# Fitting a minibinder to primosomal replication protein N

A tyrosine on a β-strand lies at the heart of this site on primosomal replication protein N from Alteromonadaceae, with valines and charged side chains around it. The starting design, a 94-residue minibinder, meets this surface with its second helix, a loop and its second strand.

Target sequence: MFENSLVIAGQIASQPVRKTSPAGIEHCYLVLEHSSEQLEAGLVRRVWCKIRVIASGQPITTQTNNLQLGMAIRVTGFIQRQEMASGVAQLVIHAKQIERLD

Starting binder sequence: GKLYSTIEEEEFDSEEEAEKYVKDEIEEAKELDDDDLFDAIFDILELSDIPDKDLFPNETIKEAYVLSNGDIVFVSKEPDKGKYKVAIIKKVNQ

The two are predicted to dock like this:
């Protein structure tokens, strides 16, 4: 079993959207925008990306109740490839923890 | 580019009335399963011209449908009114 754990912080770049499945499981969907400067081989690299965030079920969806566009958060979770109907594959982080960073 | 640019909405007193509106007034609506709904939500979040404040603020999506022309229809529950909304997200392809 290979490890799959990602920690990434950024600003919420989309309206958090909520959905409840027929089984009563809550979901929250949002886009996180990350920018930073990272050291790589002794050089500074400017890093920018957006990543899709899905929070599914309790207790994680309780951590999403107060999230709004523009808030700074740290997301811990696992990543998965998601195929879009458009044919473009995207990475999604399935959140296990969301922390506000203010 | 953008795939969606316009949102059209109508409110209803119950989920059943909203569902009936979709069934009766929106021809050829095909209900999306959860996987297709996930994709549609992110497409709209990332590829629309619709202001973020108009994309389901504090609402809970209950159902979604796709139309033959590519438009997406959502049925959602509004948080503080006990009302339901049908929103039609218009695809840009002309």
């Amino acid at each position: 079993m290979f490890e799959n754990s990602l920690v990434i912080a950024g600003q919420i770049a989309s309206q958090p959207v909520r959905k409840t499945s027929p089984a009563g499981i809550e979901h929250c969907y949002l886009v996180l925008e990350h920018s930073s400067e990272q050291l790589e081989a002794g050089l500074v690299r400017r890093v920018w990306c957006k990543i899709r965030v899905i929070a599914s079920g309790q207790p994680i969806t309780t951590q999403t109740n107060n999230l709004q566009l523009g808030m700074a958060i740290r997301v811990t979770g696992f990543i998965q490839r998601q195929e879009m109907a458009s044919g473009v594959a995207q990475l999604v982080i399935h959140a296990k923890q969301i922390e506000r960073l203010d | 580019g953008k795939l969606y640019s316009t949102i059209e909405e109508e409110e209803f007193d119950s989920e059943e009335e909203a569902e009936k509106y979709v069934k009766d007034e929106i021809e050829e609506a095909k209900e999306l399963d959860d996987d297709d709904l996930f994709d549609a939500i992110f497409d709209i979040l990332e590829l629309s011209d619709i202001p973020d404040k108009d994309l389901f603020p504090n609402e809970t999506i209950k159902e979604a449908y796709v139309l033959s022309n590519g438009d997406i229809v959502f049925v959602s529950k509004e948080p503080d009114k006990g009302k339901y909304k049908v929103a039609i997200i218009k695809k840009v392809n002309q």

Every structure and binding outcome described here is computed, not measured. Each step makes substitutions in the best binder so far, called the parent, and is compared with it.

## 1. Asp52→Tyr

Would Asp52→Tyr make the binder worse or better at binding the target?

Worse, the prediction says. In the parent, this loop aspartate rests against the target's Leu69. With tyrosine, no reliable binding arrangement emerges, perhaps because the ring is too bulky here.

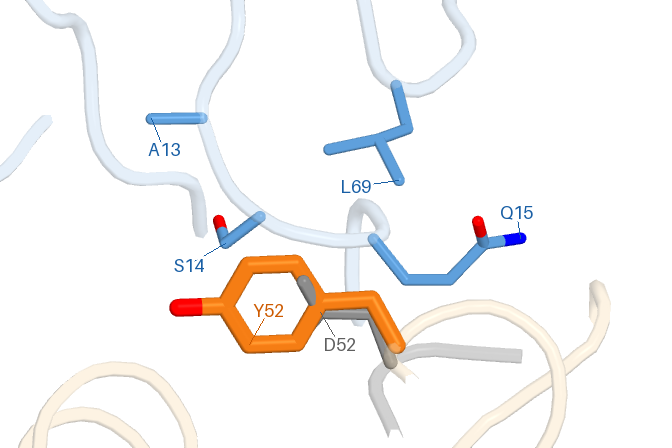
Asp52→Tyr, with the old side chain gray, the new one orange, and target residues including Ser14, Gln15 and Leu69 blue. In every panel, a dashed line is a polar contact in that particular model; the description keeps to bonds found in a majority of the models.

## 2. Phe42→Tyr

What is the binding outcome of Phe42→Tyr?

A large predicted reduction. From the second helix, Phe42 nestles among the target's Tyr29, Val31, Arg52 and Ile54, whereas the variant cannot be placed with confidence. Burying a hydroxyl in this largely nonpolar patch is probably costly.

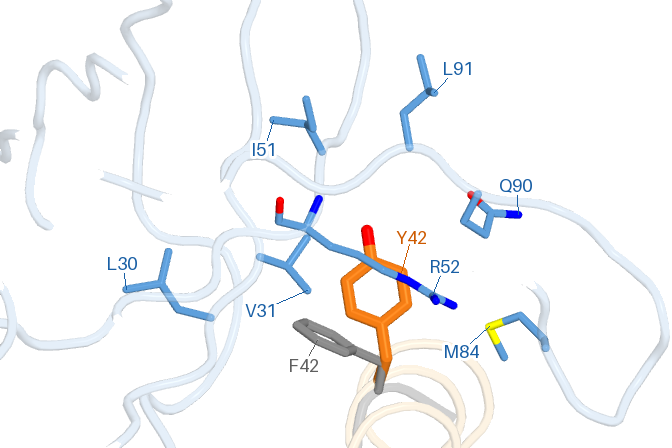
Phe42→Tyr laid onto the parent's pose, near target Leu30, Val31 and Arg52.

## 3. Phe56→Tyr

True or false: would Phe56→Tyr cost the binder some binding?

True, predicted binding falls. The loop's Phe56 leans on the target's Val17, a hydrophobic contact that may suit the less polar ring. Where the variant sits is uncertain.

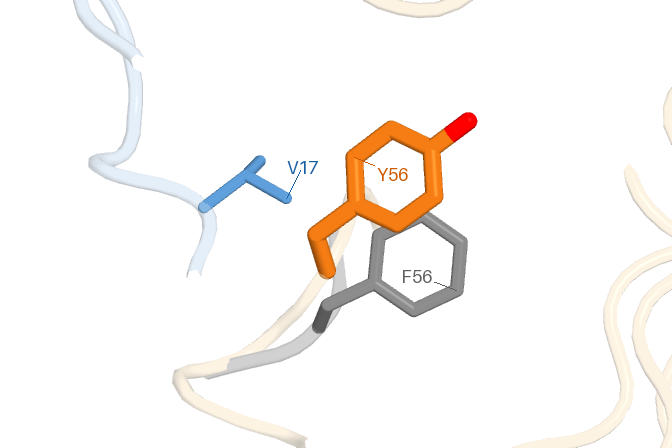
Phe56→Tyr beside target Val17.

## 4. Glu59→Asp

Is it true that Glu59→Asp would impair recognition of the target?

No, modelled recognition stays about level, and the parent is kept. Either acid on the second strand only grazes the target's Arg18, which may be why side-chain length matters little.

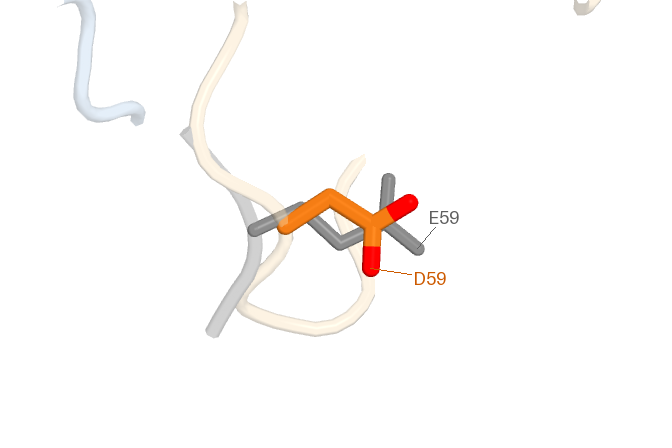
Glu59→Asp, with no target residue near enough to draw.

## 5. Asp39→Asn

Hypothetically, would Asp39→Asn weaken binding or strengthen it?

It strengthens predicted binding, and Asn39 is carried forward. Like aspartate, this helix asparagine hydrogen-bonds to the target's Gln82 and touches Met84, but it adds a hydrogen bond to the target's backbone at Glu83. An amide can donate hydrogen bonds where a carboxylate only accepts them, which plausibly explains the gain.

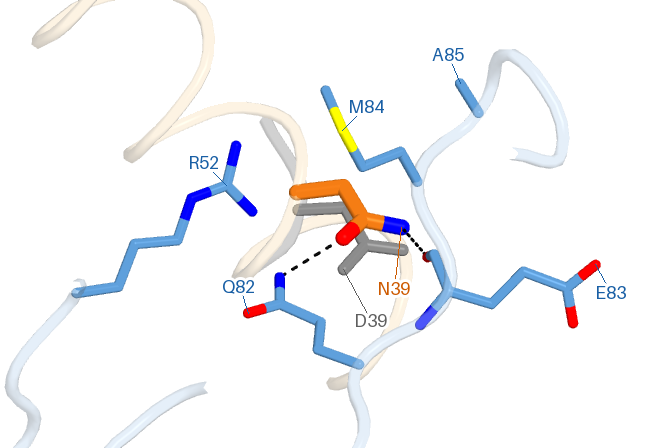
Asp39→Asn near target Gln82, Glu83 and Met84.

## 6. Phe42→Met and Leu45→Thr

What happens to binding with Phe42→Met and Leu45→Thr together?

It is predicted to drop sharply. The parent's Phe42 covers target Tyr29, Leu30, Val31 and Arg52, while Leu45, a helical turn along, meets target Ser14, Val17 and Tyr29. The variant finds no convincing fit. Thinner hydrophobic packing is a likely cause, though neither substitution can be singled out.

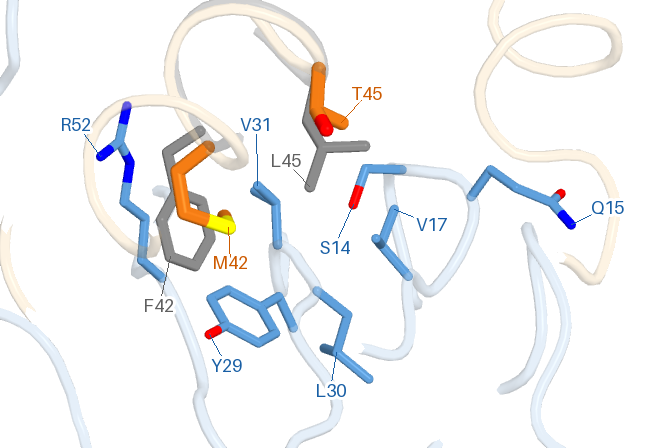
Phe42→Met and Leu45→Thr facing target Val17, Tyr29, Val31 and Arg52.

## 7. Asp52→Ala

True or false: would Asp52→Ala sacrifice some binding?

True, and the computed loss is large. In this parent, Asp52 touches the target's Gln15 and Leu69 and hydrogen-bonds to the Gln15 backbone. Alanine leaves the complex poorly defined, suggesting that a methyl group cannot replace a small polar side chain here.

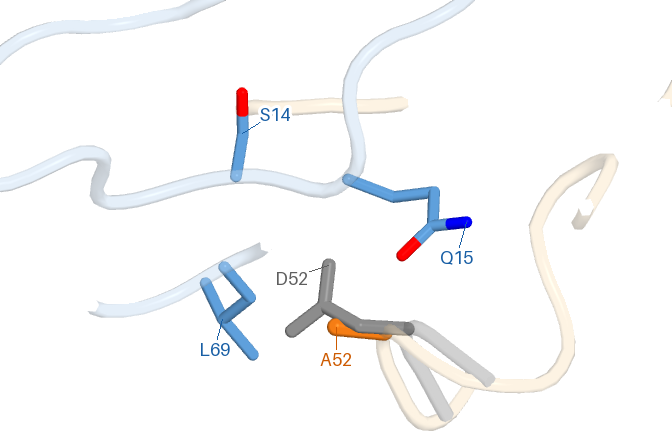
Asp52→Ala near target Ser14, Gln15 and Leu69.

## 8. Leu45→Ile

Is it true that Leu45→Ile would impair recognition?

Yes, severely in the model. Leucine reaches the target's Ser14, Val17 and Tyr29, but isoleucine keeps only Ser14. The binder's Asp52 and Leu55 also let go of target Gln15, and new contacts elsewhere do not compensate. Branching next to the backbone seems to give the side chain an unsuitable shape.

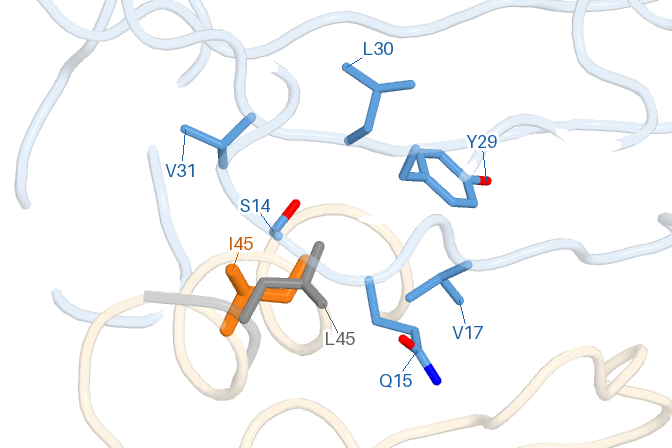
Leu45→Ile opposite target Ser14, Val17 and Tyr29.

## 9. Lys62→Glu and Pro79→Leu

Would Lys62→Glu with Pro79→Leu make binding worse or better?

Better, as predicted, and both pass into the new parent. Binder position 62 only skims the target's Lys19 and Thr20 before and after, and loop position 79 has no lasting target contact. Elsewhere, the binder's Glu46 gains packing against target Arg52. An acid may be more welcome near Lys19, but the contacts do not explain the gain or show which substitution matters.

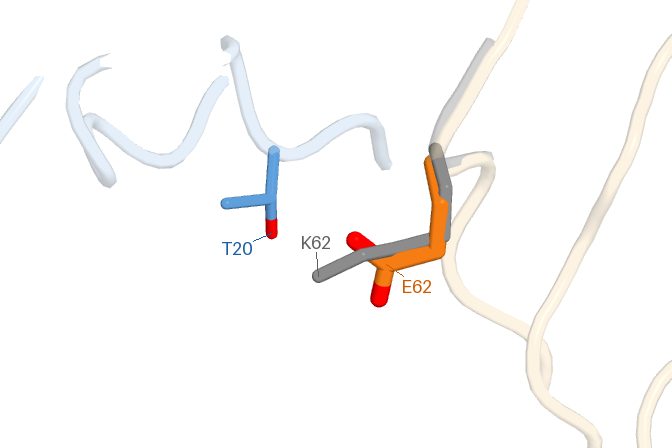
Lys62→Glu near target Thr20.

## 10. Glu46→Trp

What does Glu46→Trp do to binding?

It greatly reduces expected binding. On the helix, Glu46 lies against the target's Val31 and Arg52 and forms a salt bridge with that arginine. Tryptophan yields no dependable complex, probably because it trades the charge pairing for bulk.

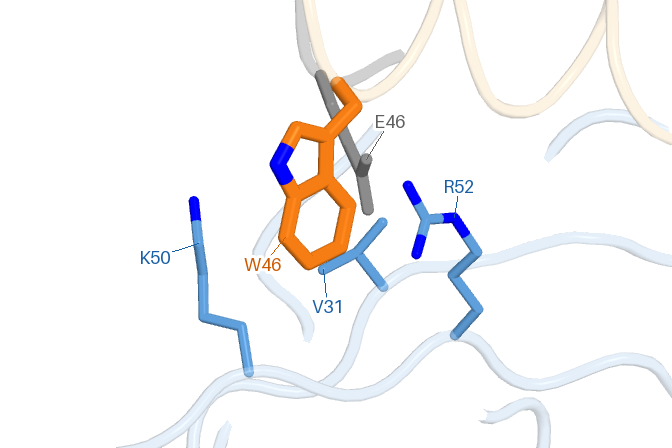
Glu46→Trp near target Val31, Lys50 and Arg52.

## 11. Asp43→Val and Ile61→Leu

True or false: would Asp43→Val plus Ile61→Leu cost binding?

True, predicted binding suffers badly, and the binder's placement becomes unclear. The parent's Asp43, on the helix, merely brushes target Met84. Its Ile61 touches target Lys19 and pairs backbone to backbone with Arg18 and Thr20. Leucine favors strands less than isoleucine and might loosen this pairing, but the two effects cannot be separated.

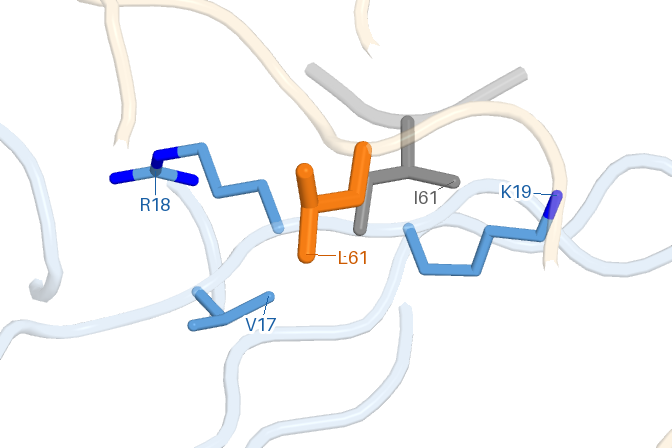
Ile61→Leu alongside target Val17, Arg18 and Lys19.

## 12. Leu55→Met

Is it true that Leu55→Met would hinder recognition?

Yes, modelled recognition declines. Both side chains touch the target's Gln15, but with methionine the binder's nearby Asp52 loses its packing and hydrogen bond there. The more flexible side chain may support the loop less well.

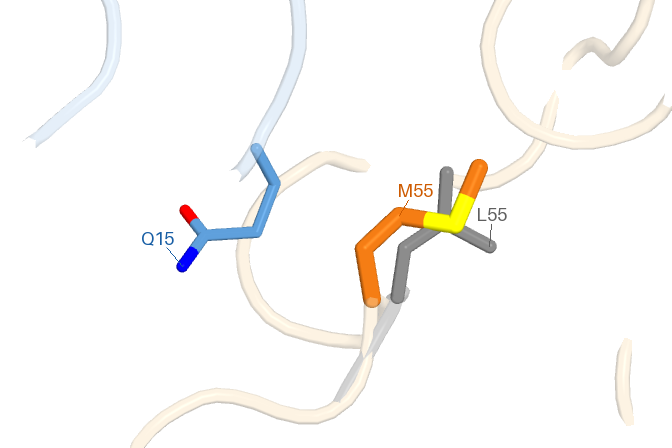
Leu55→Met beside target Gln15.

## 13. Leu45→Ile and Glu62→Lys

Would Leu45→Ile with Glu62→Lys leave binding worse or better?

Far worse by prediction, with no trustworthy arrangement. Leu45 contacts target Ser14 and Tyr29 in this parent, while Glu62 hardly reaches the target. Isoleucine was harmful alone in step 8, so it is the likelier cause, though the restored lysine may contribute.

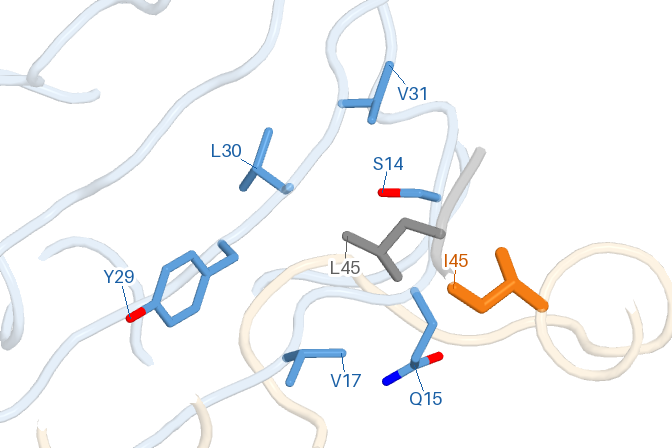
Leu45→Ile laid onto the parent's pose, near target Ser14, Val17 and Tyr29.

## 14. Phe42→Leu

What is the outcome for binding of Phe42→Leu?

A steep computed reduction. The ring spans the target's Tyr29, Leu30, Val31 and Arg52, and with leucine the binder has no clear seat. Being hydrophobic appears insufficient here without phenylalanine's broad, flat shape.

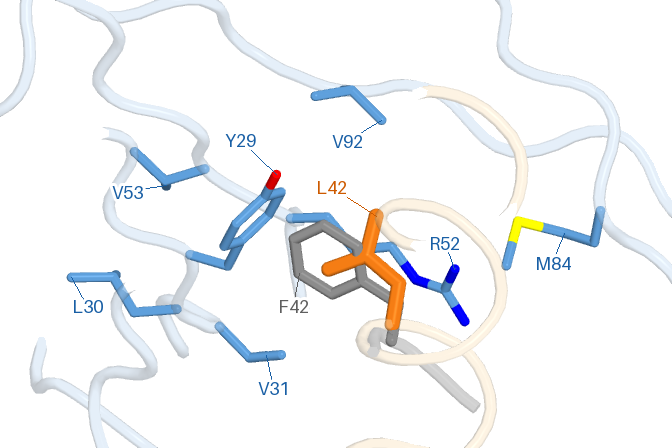
Phe42→Leu among target Tyr29, Leu30, Val31 and Arg52.

## 15. Leu45→Glu and Leu79→Pro

True or false: would Leu45→Glu with Leu79→Pro reduce binding?

True, heavily in the prediction, which settles on no firm complex. Glutamate puts a charge where leucine lay against the target's Ser14 and Tyr29, a probable penalty. The binder's Leu79 has no consistent target contact, but its reversion could also play a part.

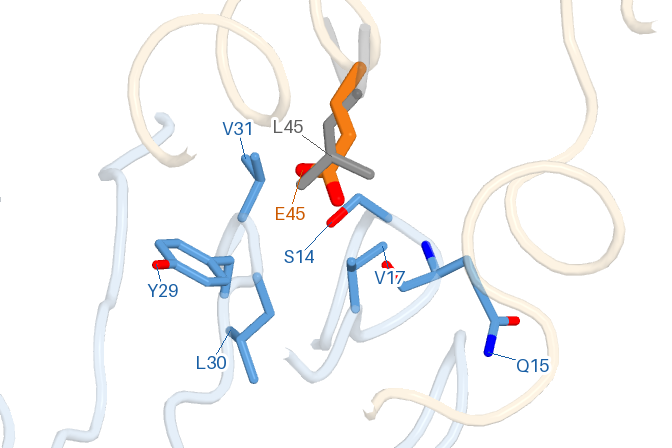
Leu45→Glu laid onto the parent's pose, near target Ser14, Val17 and Tyr29.

## 16. Phe38→Ile

Is it true that Phe38→Ile would impair recognition?

No, predicted recognition improves, and Ile38 joins the parent. On the helix, phenylalanine touches the target's Tyr29, Ile54, Gln82 and Val92, while isoleucine keeps just Tyr29. However, target Lys19 gains a salt bridge with the binder's Asp34 and packing from its Ile41. The binder's Thr60 trades packing for a hydrogen bond to the backbone of target Thr20, although its Asp52 loses the bond to target Gln15. The smaller side chain may let the helix settle more comfortably.

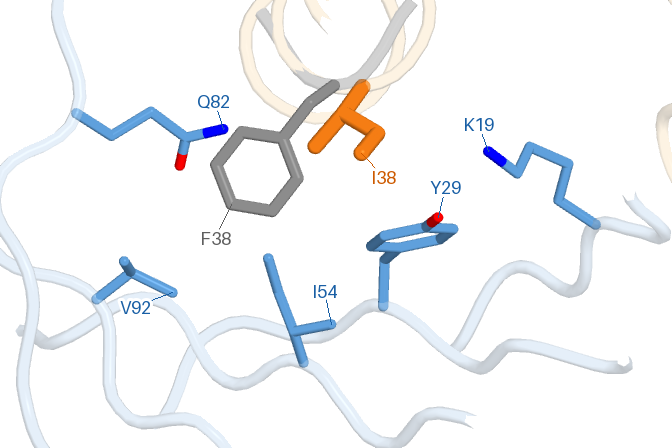
Phe38→Ile near target Lys19, Tyr29, Ile54 and Gln82.

## 17. Asp52→Thr

Hypothetically, would Asp52→Thr make binding worse or better?

Neither, by this prediction, so the parent keeps aspartate. Asp52 touches the target's Gln15 and Leu69; threonine retains Leu69 and hydrogen-bonds to the Gln15 backbone, with mixed packing changes elsewhere. A compact polar side chain seems sufficient.

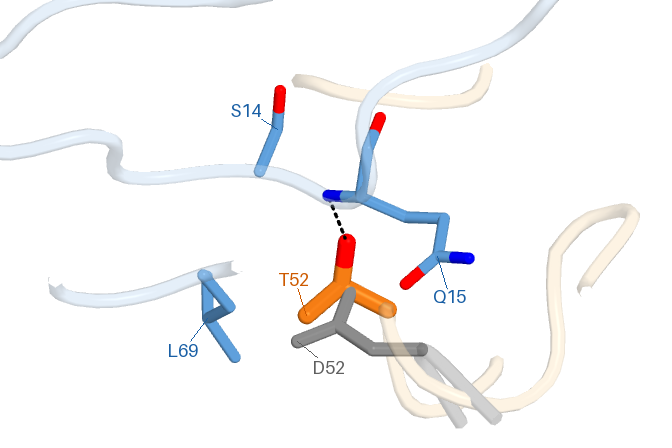
Asp52→Thr near target Ser14, Gln15 and Leu69.

## 18. Ile38→Met and Ile88→Val

How does binding fare with Ile38→Met and Ile88→Val?

Modelled binding falls a long way. The binder sits differently, with residue 38 leaving the target's Tyr29 for its Lys19, Thr20, Ser21 and His27. Binder position 88, on the fourth strand, makes no sustained target contact either way. Methionine may drive the shift, but valine could act through the fold.

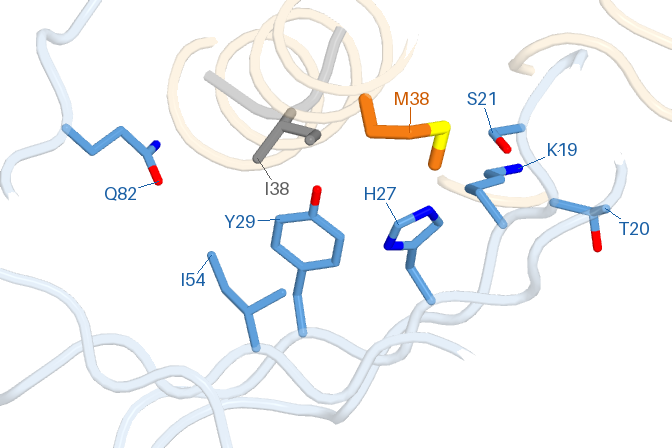
Ile38→Met with target Lys19, Thr20, Ser21, His27 and Tyr29.

## 19. Phe42→Tyr and Asp52→Glu

True or false: would Phe42→Tyr with Asp52→Glu cost binding?

True, and the expected cost is large. Tyrosine keeps phenylalanine's partners and adds a hydrogen bond to the backbone of target Val53. Glutamate retains target Leu69, reaches Ser14 and bonds to the Gln15 backbone. Yet the binder's Leu45, Glu46 and Thr60 lose packing against target Tyr29, Arg52 and Arg18, respectively. Step 2 points to tyrosine as a cause, without clearing glutamate.

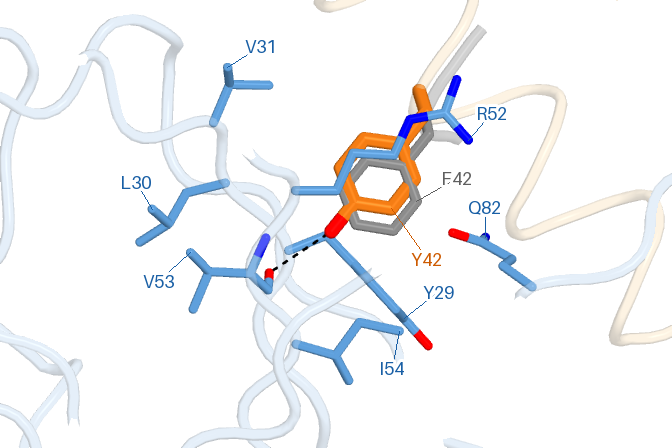
Phe42→Tyr among target Tyr29, Val31, Arg52, Val53 and Ile54.

## What does this target want from a binder?

The best design comes from step 16 and carries Phe38→Ile, Asp39→Asn, Lys62→Glu and Pro79→Leu. It is predicted to bind far better than the start, with a confidently modelled interface.

Final binder sequence: GKLYSTIEEEEFDSEEEAEKYVKDEIEEAKELDDDDLINAIFDILELSDIPDKDLFPNETIEEAYVLSNGDIVFVSKELDKGKYKVAIIKKVNQ

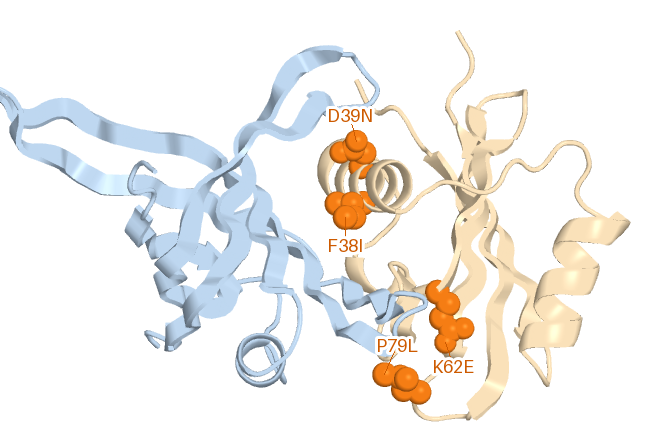
The final complex, with the target pale blue, the binder pale orange and side chains that differ from the start as orange spheres.

The predictions favor a helix that lays precisely shaped hydrophobic side chains over the target's Val17, Tyr29 and Val31. On the binder, that means phenylalanine at 42 and leucine at 45, supported by Ile41, with isoleucine preferred to phenylalanine at 38.

Polar contacts frame this patch. The binder's Asn39 bonds to target Gln82 and the Glu83 backbone, its Asp43 and Glu46 pair with target Arg52, and its Asp34 pairs with target Lys19. The binder's strand joins the backbone of target Arg18 and Thr20 through Ile61, and its loop does best with aspartate or threonine at 52, leucine at 55 and phenylalanine at 56.

In the binder, the predictions argue against a hydroxyl or a missing ring at 42, β-branching at 45, tryptophan in place of the acid at 46, and alanine or tyrosine at 52. They favor preserving the overall fit above adding contacts at any single position.